# Editing a nanobody against Gar1

The target is the H/ACA RNA-protein complex protein Gar1 from Stygiolobus: MTKIRLLETGNFYKISLGNKWLLEGKREIDYSKYNYIGKIIVTESGKRIAKVLDIIGNVNRPFILAEPLTNEKPTGKLFIEIVERKKGGRRK

The starting nanobody, numbered sequentially along the chain: EVQLVESGGGLVQAGGSLRLSCAASGSISRINTMGWYRQAPGKQRVVVASIKSDGSTYYSNSVKGRFTISRDNAKNTVYLQMNSLKPEDTAVYYCWLLDSELIQYWGQGTQVTVSS

Here is the predicted structure of the unmutated complex.
């Protein structure tokens, strides 16, 4: 059984150059510990709305640059899908 | 460990109906959301419908008005009533569960085939 965790982002911040989305990151997350590029952003209902292009800004104010997959700006909580493998269970 | 068991898939004529069921069992943290995704051949898996613990629902635009999601909290079971089925609804339908720790669980999928 594959486990995919949702990692909550911060709020939708603005539309940036080239019609990309900028989402606030969470400063308590160390974004350098995982490759977020290409990962899908979903709503709490499971709707795919964007794809991560880059993590930018600084450690105290990170931002997530994303390619929108929908024409509507998001409302509510947003999440990055993360594949998570539990030690001792996943591969057996 | 969480287990999801789907049932109710099959072959149905266009305009017909099917009811999908999915029961969750095992060591389940409090359930946040249950729902259904589908994946058609050559397409990405997309959400069809979901229902939160507070009863609020989501439907994709392609199924709104035709599909109804419900859940039985006592049985940890989610249902998808699919009416007015179209050939484009043909897909593998996956049960989906999001627990309170934001871990997603997926069933093995059940095939729904809608013939003209």
């Amino acid at each position: 059984m594959t486990k995919i965790r949702l990692l909550e982002t911060g709020n939708f911040y603005k539309i940036s150059l080239g019609n990309k989305w900028l989402l606030e990151g969470k400063r308590e997350i160390d974004y350098s510990k995982y490759n977020y590029i290409g990962k899908i952003i979903v709503t709490e209902s499971g709707k795919r709305i964007a794809k991560v292009l880059d993590i930018i800004g600084n450690v105290n104010r990170p931002f997530i640059l994303a390619e929108p997959l929908t024409n509507e700006k998001p409302t509510g909580k947003l999440f990055i899908e993360i594949v998570e493998r539990k030690k001792g269970g996943r591969r057996k | 460990e969480v287990q999801l068991v789907e049932s109710g898939g099959g072959l149905v004529q266009a305009g017909g109906s099917l009811r999908l069921s999915c029961a969750a069992s095992g060591s389940i943290s409090r359930i946040n959301t249950m729902g259904w995704y589908r994946q058609a051949p050559g397409k990405q898996r997309v959400v069809v419908a979901s229902i939160k613990s507070d009863g609020s629902t989501y439907y994709s635009n392609s199924v709104k008005g035709r599909f109804t999601i419900s859940r039985d909290n006592a049985k940890n079971t989610v249902y998808l009533q699919m009416n007015s089925l179209k050939p484009e609804d043909t897909a593998v339908y996956y049960c989906w569960l999001l627990d309170s720790e934001l871990i997603q669980y997926w069933g093995q999928g059940t095939q729904v085939t809608v013939s003209s």

All structures and outcomes here come from computational prediction, not from measurement.

## S50N and Y105N

With S50N and Y105N, the modelled interface deteriorates. Binder S50 in CDR2 lies against target S45 and hydrogen-bonds to its backbone, while Y105 in CDR3 only grazes target K3. The candidate has no reliable docking, and either edit could be responsible.

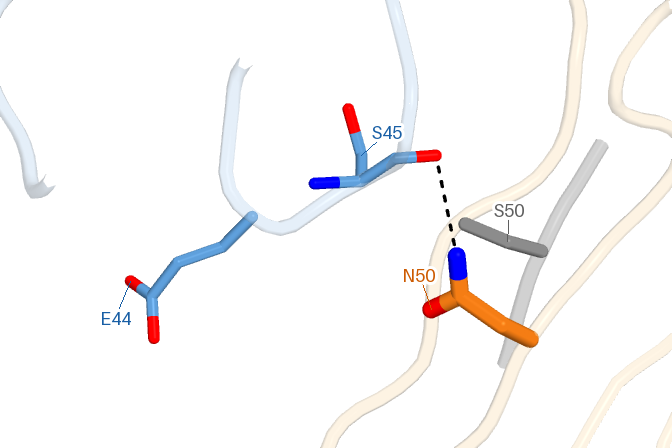
S50N near target E44 and S45, with the old side chain gray, the new one orange and target residues blue. These views use one predicted model apiece and draw its polar contacts as dashes; some don't hold up in repeat predictions, and the text doesn't count them.

## I103T

I103T underperforms in silico. In the parent sequence, this CDR3 isoleucine rests against K3 and R5 on a target strand. Threonine is shorter and more polar, so it probably covers their aliphatic stems less well, and no convincing complex emerges.

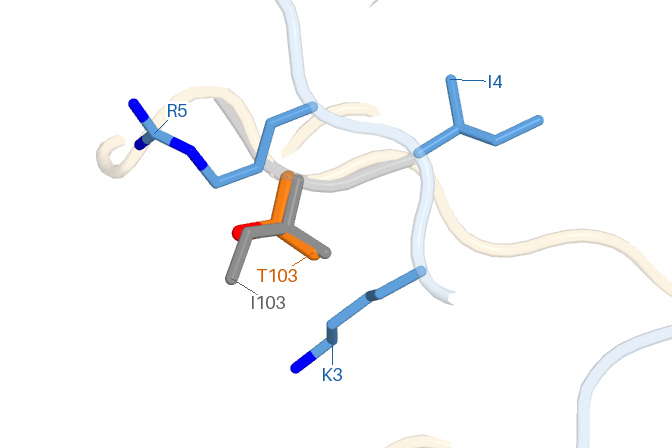
I103T beside target K3, I4 and R5.

## Y58L and L98F

Together, Y58L and L98F are predicted to weaken binding. Binder Y58 in CDR2 leans on target S45, and L98 in CDR3 meets target L6. One site loses a ring and the other gains one, but with the docking now uncertain, their effects cannot be separated.

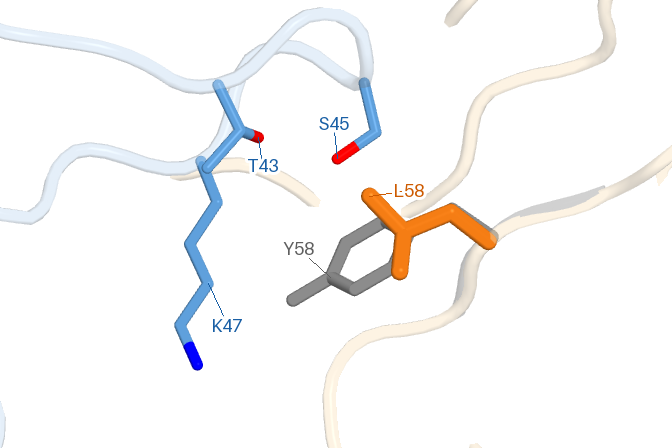
Y58L laid onto the parent sequence's pose, near target T43, S45 and K47.

## T33V and Q104R

The candidate carrying T33V and Q104R outperforms the parent sequence by a wide margin in silico. In CDR1, valine replaces a hydroxyl with a methyl and turns a glancing contact with target E44 into real packing. In CDR3, arginine keeps the glutamine's backbone hydrogen bond with target I4, gives up contact with target L6 and forms a salt bridge with target E81.

Nearby, binder W106 now lies against target T2 and K3 and pairs backbones with T2, extending the strand-like contact. Binder E1 leaves target M1, and binder Y37 and S50 lose their hydrogen bonds to the backbone of target G46 and S45. This candidate alone cannot apportion the credit, and both edits enter the parent sequence.

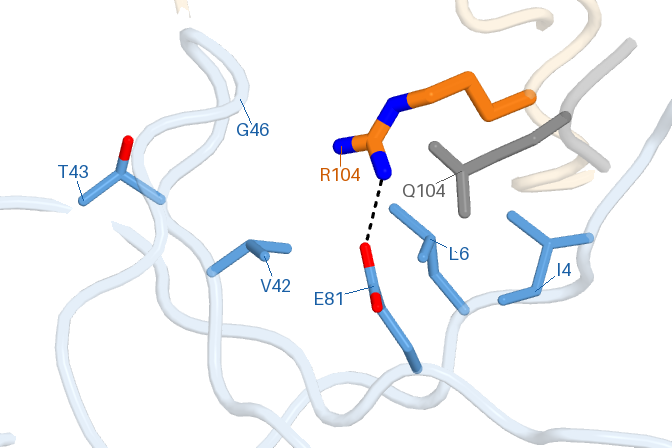
Q104R among target I4, L6, V42, T43, G46 and E81.

## W96Y and R104V

W96Y with R104V makes the modelled interface deteriorate sharply. Binder W96 in CDR3 covers target S45 and G46, and R104 reaches target E81. Tyrosine offers a smaller ring and valine cannot form a salt bridge, but without a dependable pose neither can be singled out.

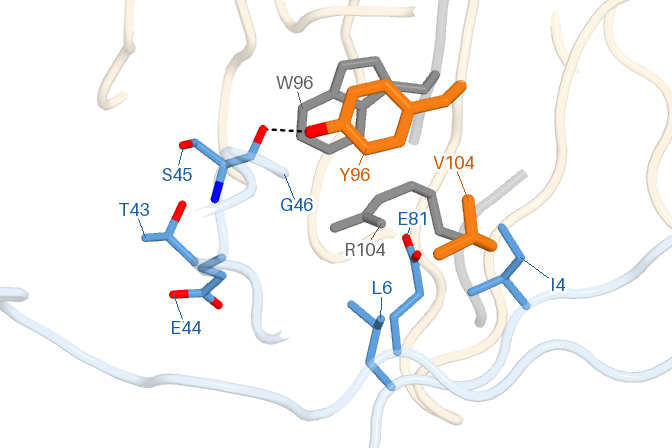
R104V and W96Y near target I4, L6, the T43 to G46 loop and E81.

## Y58K

Y58K leaves predicted binding about level. The lysine finds no stable partner where tyrosine met target S45. Binder V47 picks up S45, while binder S50 and K52 lose their packing on target S45 and E44. The ring seems dispensable, though the parent sequence keeps it.

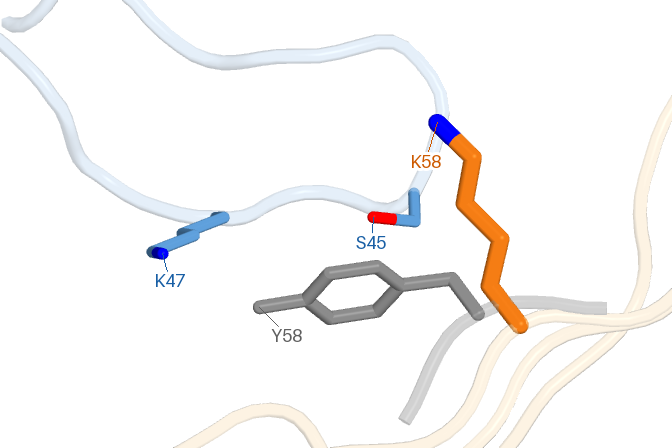
Y58K near target S45 and K47.

## N32K

N32K is predicted to strengthen binding. The CDR1 asparagine has no lasting contact with the target, whereas the longer, positive lysine forms a salt bridge with target E44. It also approaches target K77, but the attraction apparently outweighs that repulsion. K32 joins the parent sequence.

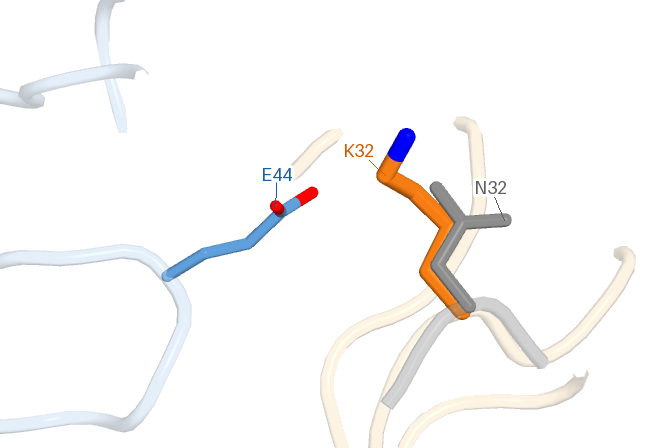
N32K beside target E44.

## R104D and Y105Q

Combining R104D and Y105Q underperforms badly in silico, with no trustworthy docking. Aspartate would put a negative charge where arginine pairs with target E81, and glutamine removes a ring that now lies on target K3. Either change could contribute.

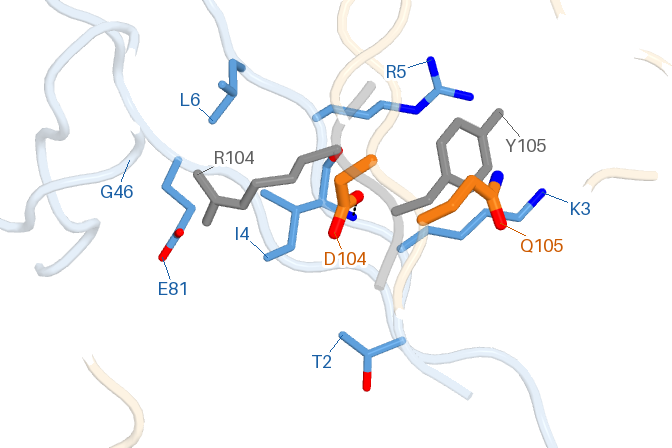
R104D and Y105Q near target T2 to L6, G46 and E81.

## L98R and R104P

The modelled interface deteriorates greatly with L98R and R104P. The first puts a charge where leucine meets hydrophobic target L6. The second removes both the salt bridge to target E81 and the backbone NH available for pairing with target I4. Both are plausible liabilities, but the pose is too uncertain to say which dominates.

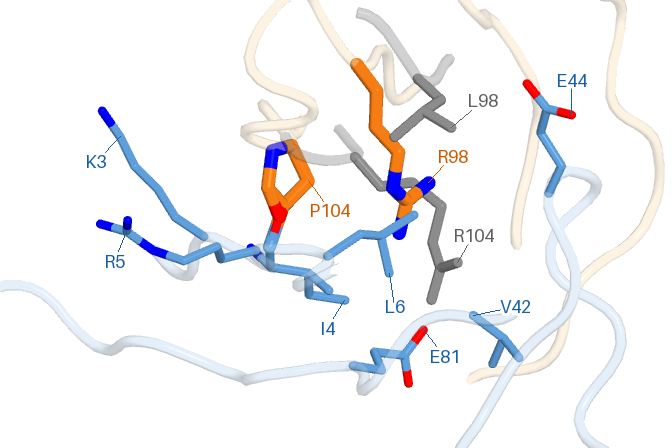
R104P and L98R near target K3 to L6, V42, E44 and E81.

## Y58L and R104G

Y58L paired with R104G is predicted to weaken binding severely, and the binder finds no settled position. Glycine removes the side chain contacting target I4 and E81 and loosens the backbone. Since position 58 tolerates lysine, I suspect the glycine, although leucine at 58 is untested alone.

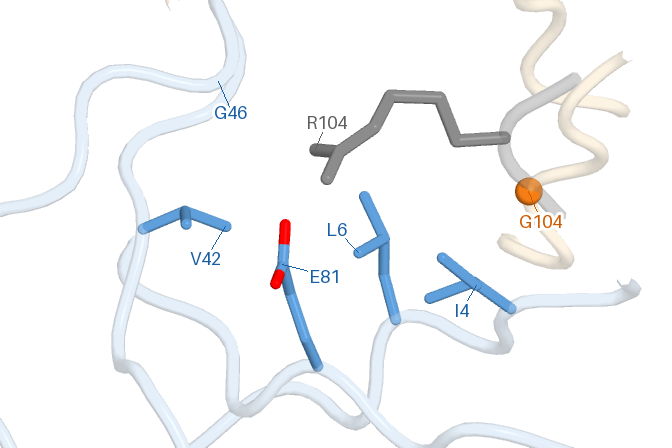
R104G near target I4, L6, V42, G46 and E81.

## D54G and D99N

D54G and D99N make little difference in silico. Neither position, in CDR2 and CDR3 respectively, holds a contact with the target before or after, which fits the indifference to losing two negative charges. The parent sequence keeps both aspartates.

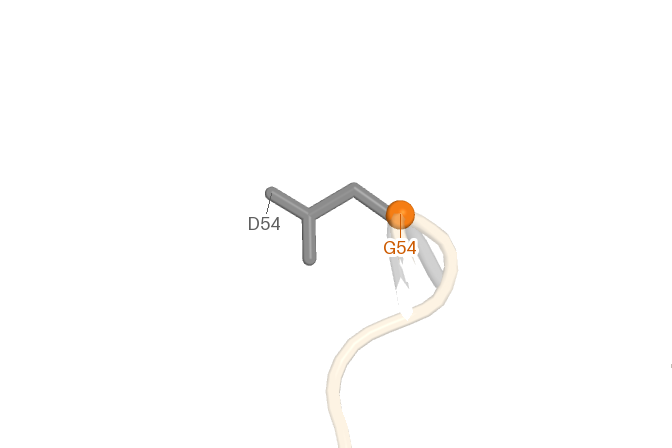
D54G, with no target residue close enough to draw.

## V33T

The reversion V33T underperforms in silico, showing that valine contributes in its own right. Both residues only brush target E44 in this comparison, so the contacts do not explain the difference. As their shapes are similar, the site may simply prefer a nonpolar group.

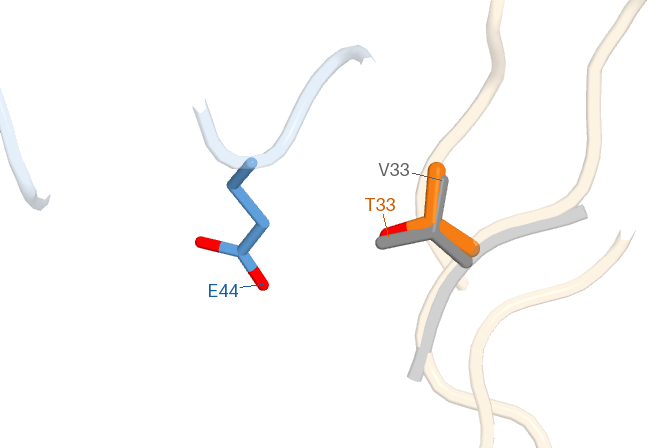
V33T beside target E44.

## W96S

With W96S, the modelled interface improves. The tryptophan's packing on target S45 and G46 disappears, and serine makes no steady contact of its own. However, binder R104 gains a hydrogen bond to the backbone of target E44. Removing the bulky ring plausibly gives arginine room to reach that loop. The parent sequence takes S96.

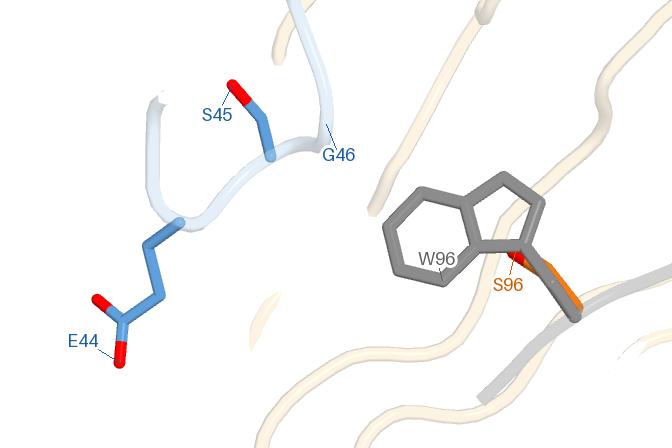
W96S near target E44, S45 and G46.

## K32N

Reverting with K32N is predicted to weaken binding. Asparagine scarcely reaches target E44, so the salt bridge goes, along with the close approach to target K77. The charge pair again appears worth the nearby repulsion.

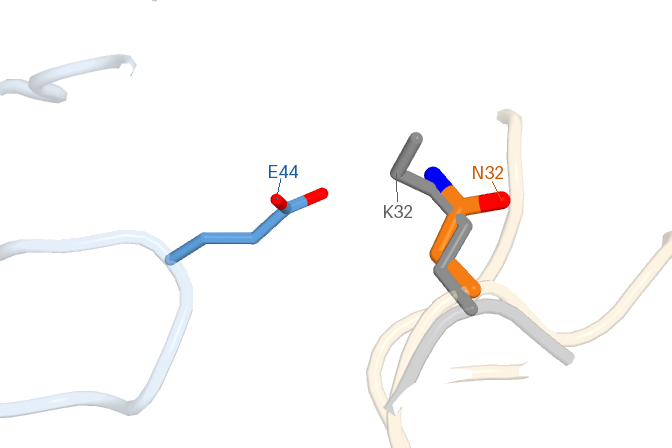
K32N beside target E44.

## R104L

R104L underperforms the parent sequence in silico. Leucine keeps the backbone bond with target I4 and packs against it, but cannot hydrogen-bond to the backbone of target E44. Binder S50 regains its bond to target S45, while binder W106 loses its pairing with target T2 and its contact with K3. Arginine's polar tip seems to help hold the wider arrangement.

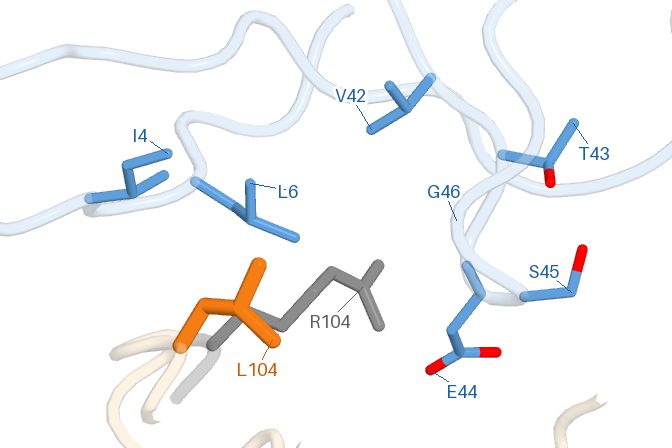
R104L among target I4, L6 and V42 to G46.

## V33I

V33I causes a large deterioration in the modelled interface. Isoleucine packs on target E44 as valine does, and the only contact lost is between binder W106 and target K3. That hardly explains so large a drop, though the extra carbon may crowd a snug site.

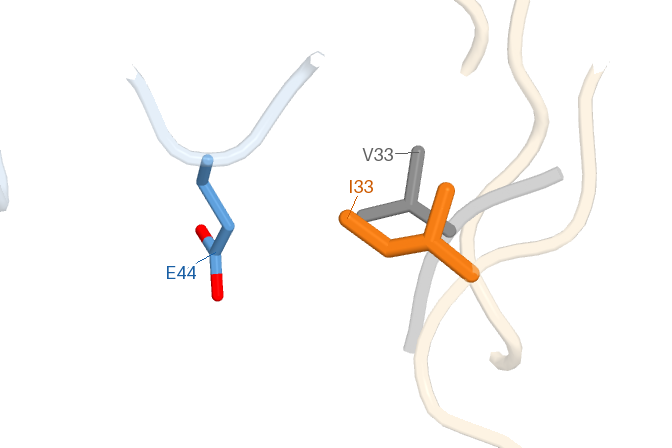
V33I beside target E44.

## What the predictions favor against Gar1

The best design carries N32K, T33V, W96S and Q104R, and is predicted to bind far better than the start, with a confidently modelled interface: EVQLVESGGGLVQAGGSLRLSCAASGSISRIKVMGWYRQAPGKQRVVVASIKSDGSTYYSNSVKGRFTISRDNAKNTVYLQMNSLKPEDTAVYYCSLLDSELIRYWGQGTQVTVSS

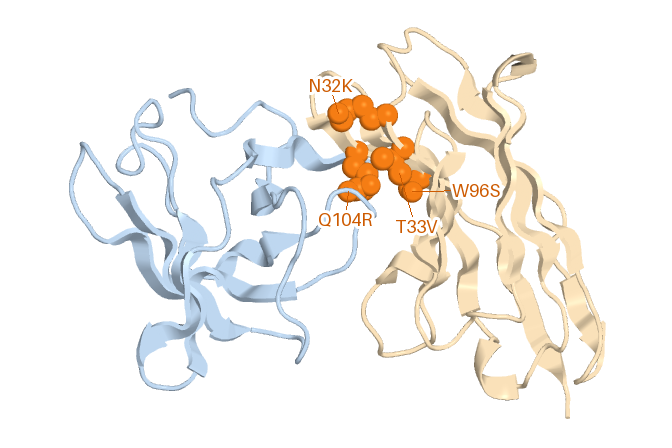
The final complex, with the target pale blue, the binder pale orange and side chains that differ from the start as orange spheres.

The predictions favor a binder that holds two parts of Gar1. Along target T2 to L6, binder L102, R104 and W106 pair backbones with L6, I4 and T2. Hydrophobic side chains support this pairing: binder L98 and L102 meet target L6, L102 also meets target F79, and binder I103, Y105 and W106 cover target K3. Threonine at 103 is disfavored.

At the target's E44 to K47 loop, binder K32 and K52 supply positive charges to E44, while binder V47, S50 and Y58 pack along the rest. Position 33 prefers valine to both polar threonine and larger isoleucine, and position 96 does better with small serine than with tryptophan.

Arginine at binder position 104 links the two regions, bonding to the backbones of target I4 and E44. Every candidate that replaces it underperforms in silico, although only leucine is tested alone. Binder positions 54, 58 and 99 appear more forgiving, at least of glycine, lysine and asparagine respectively.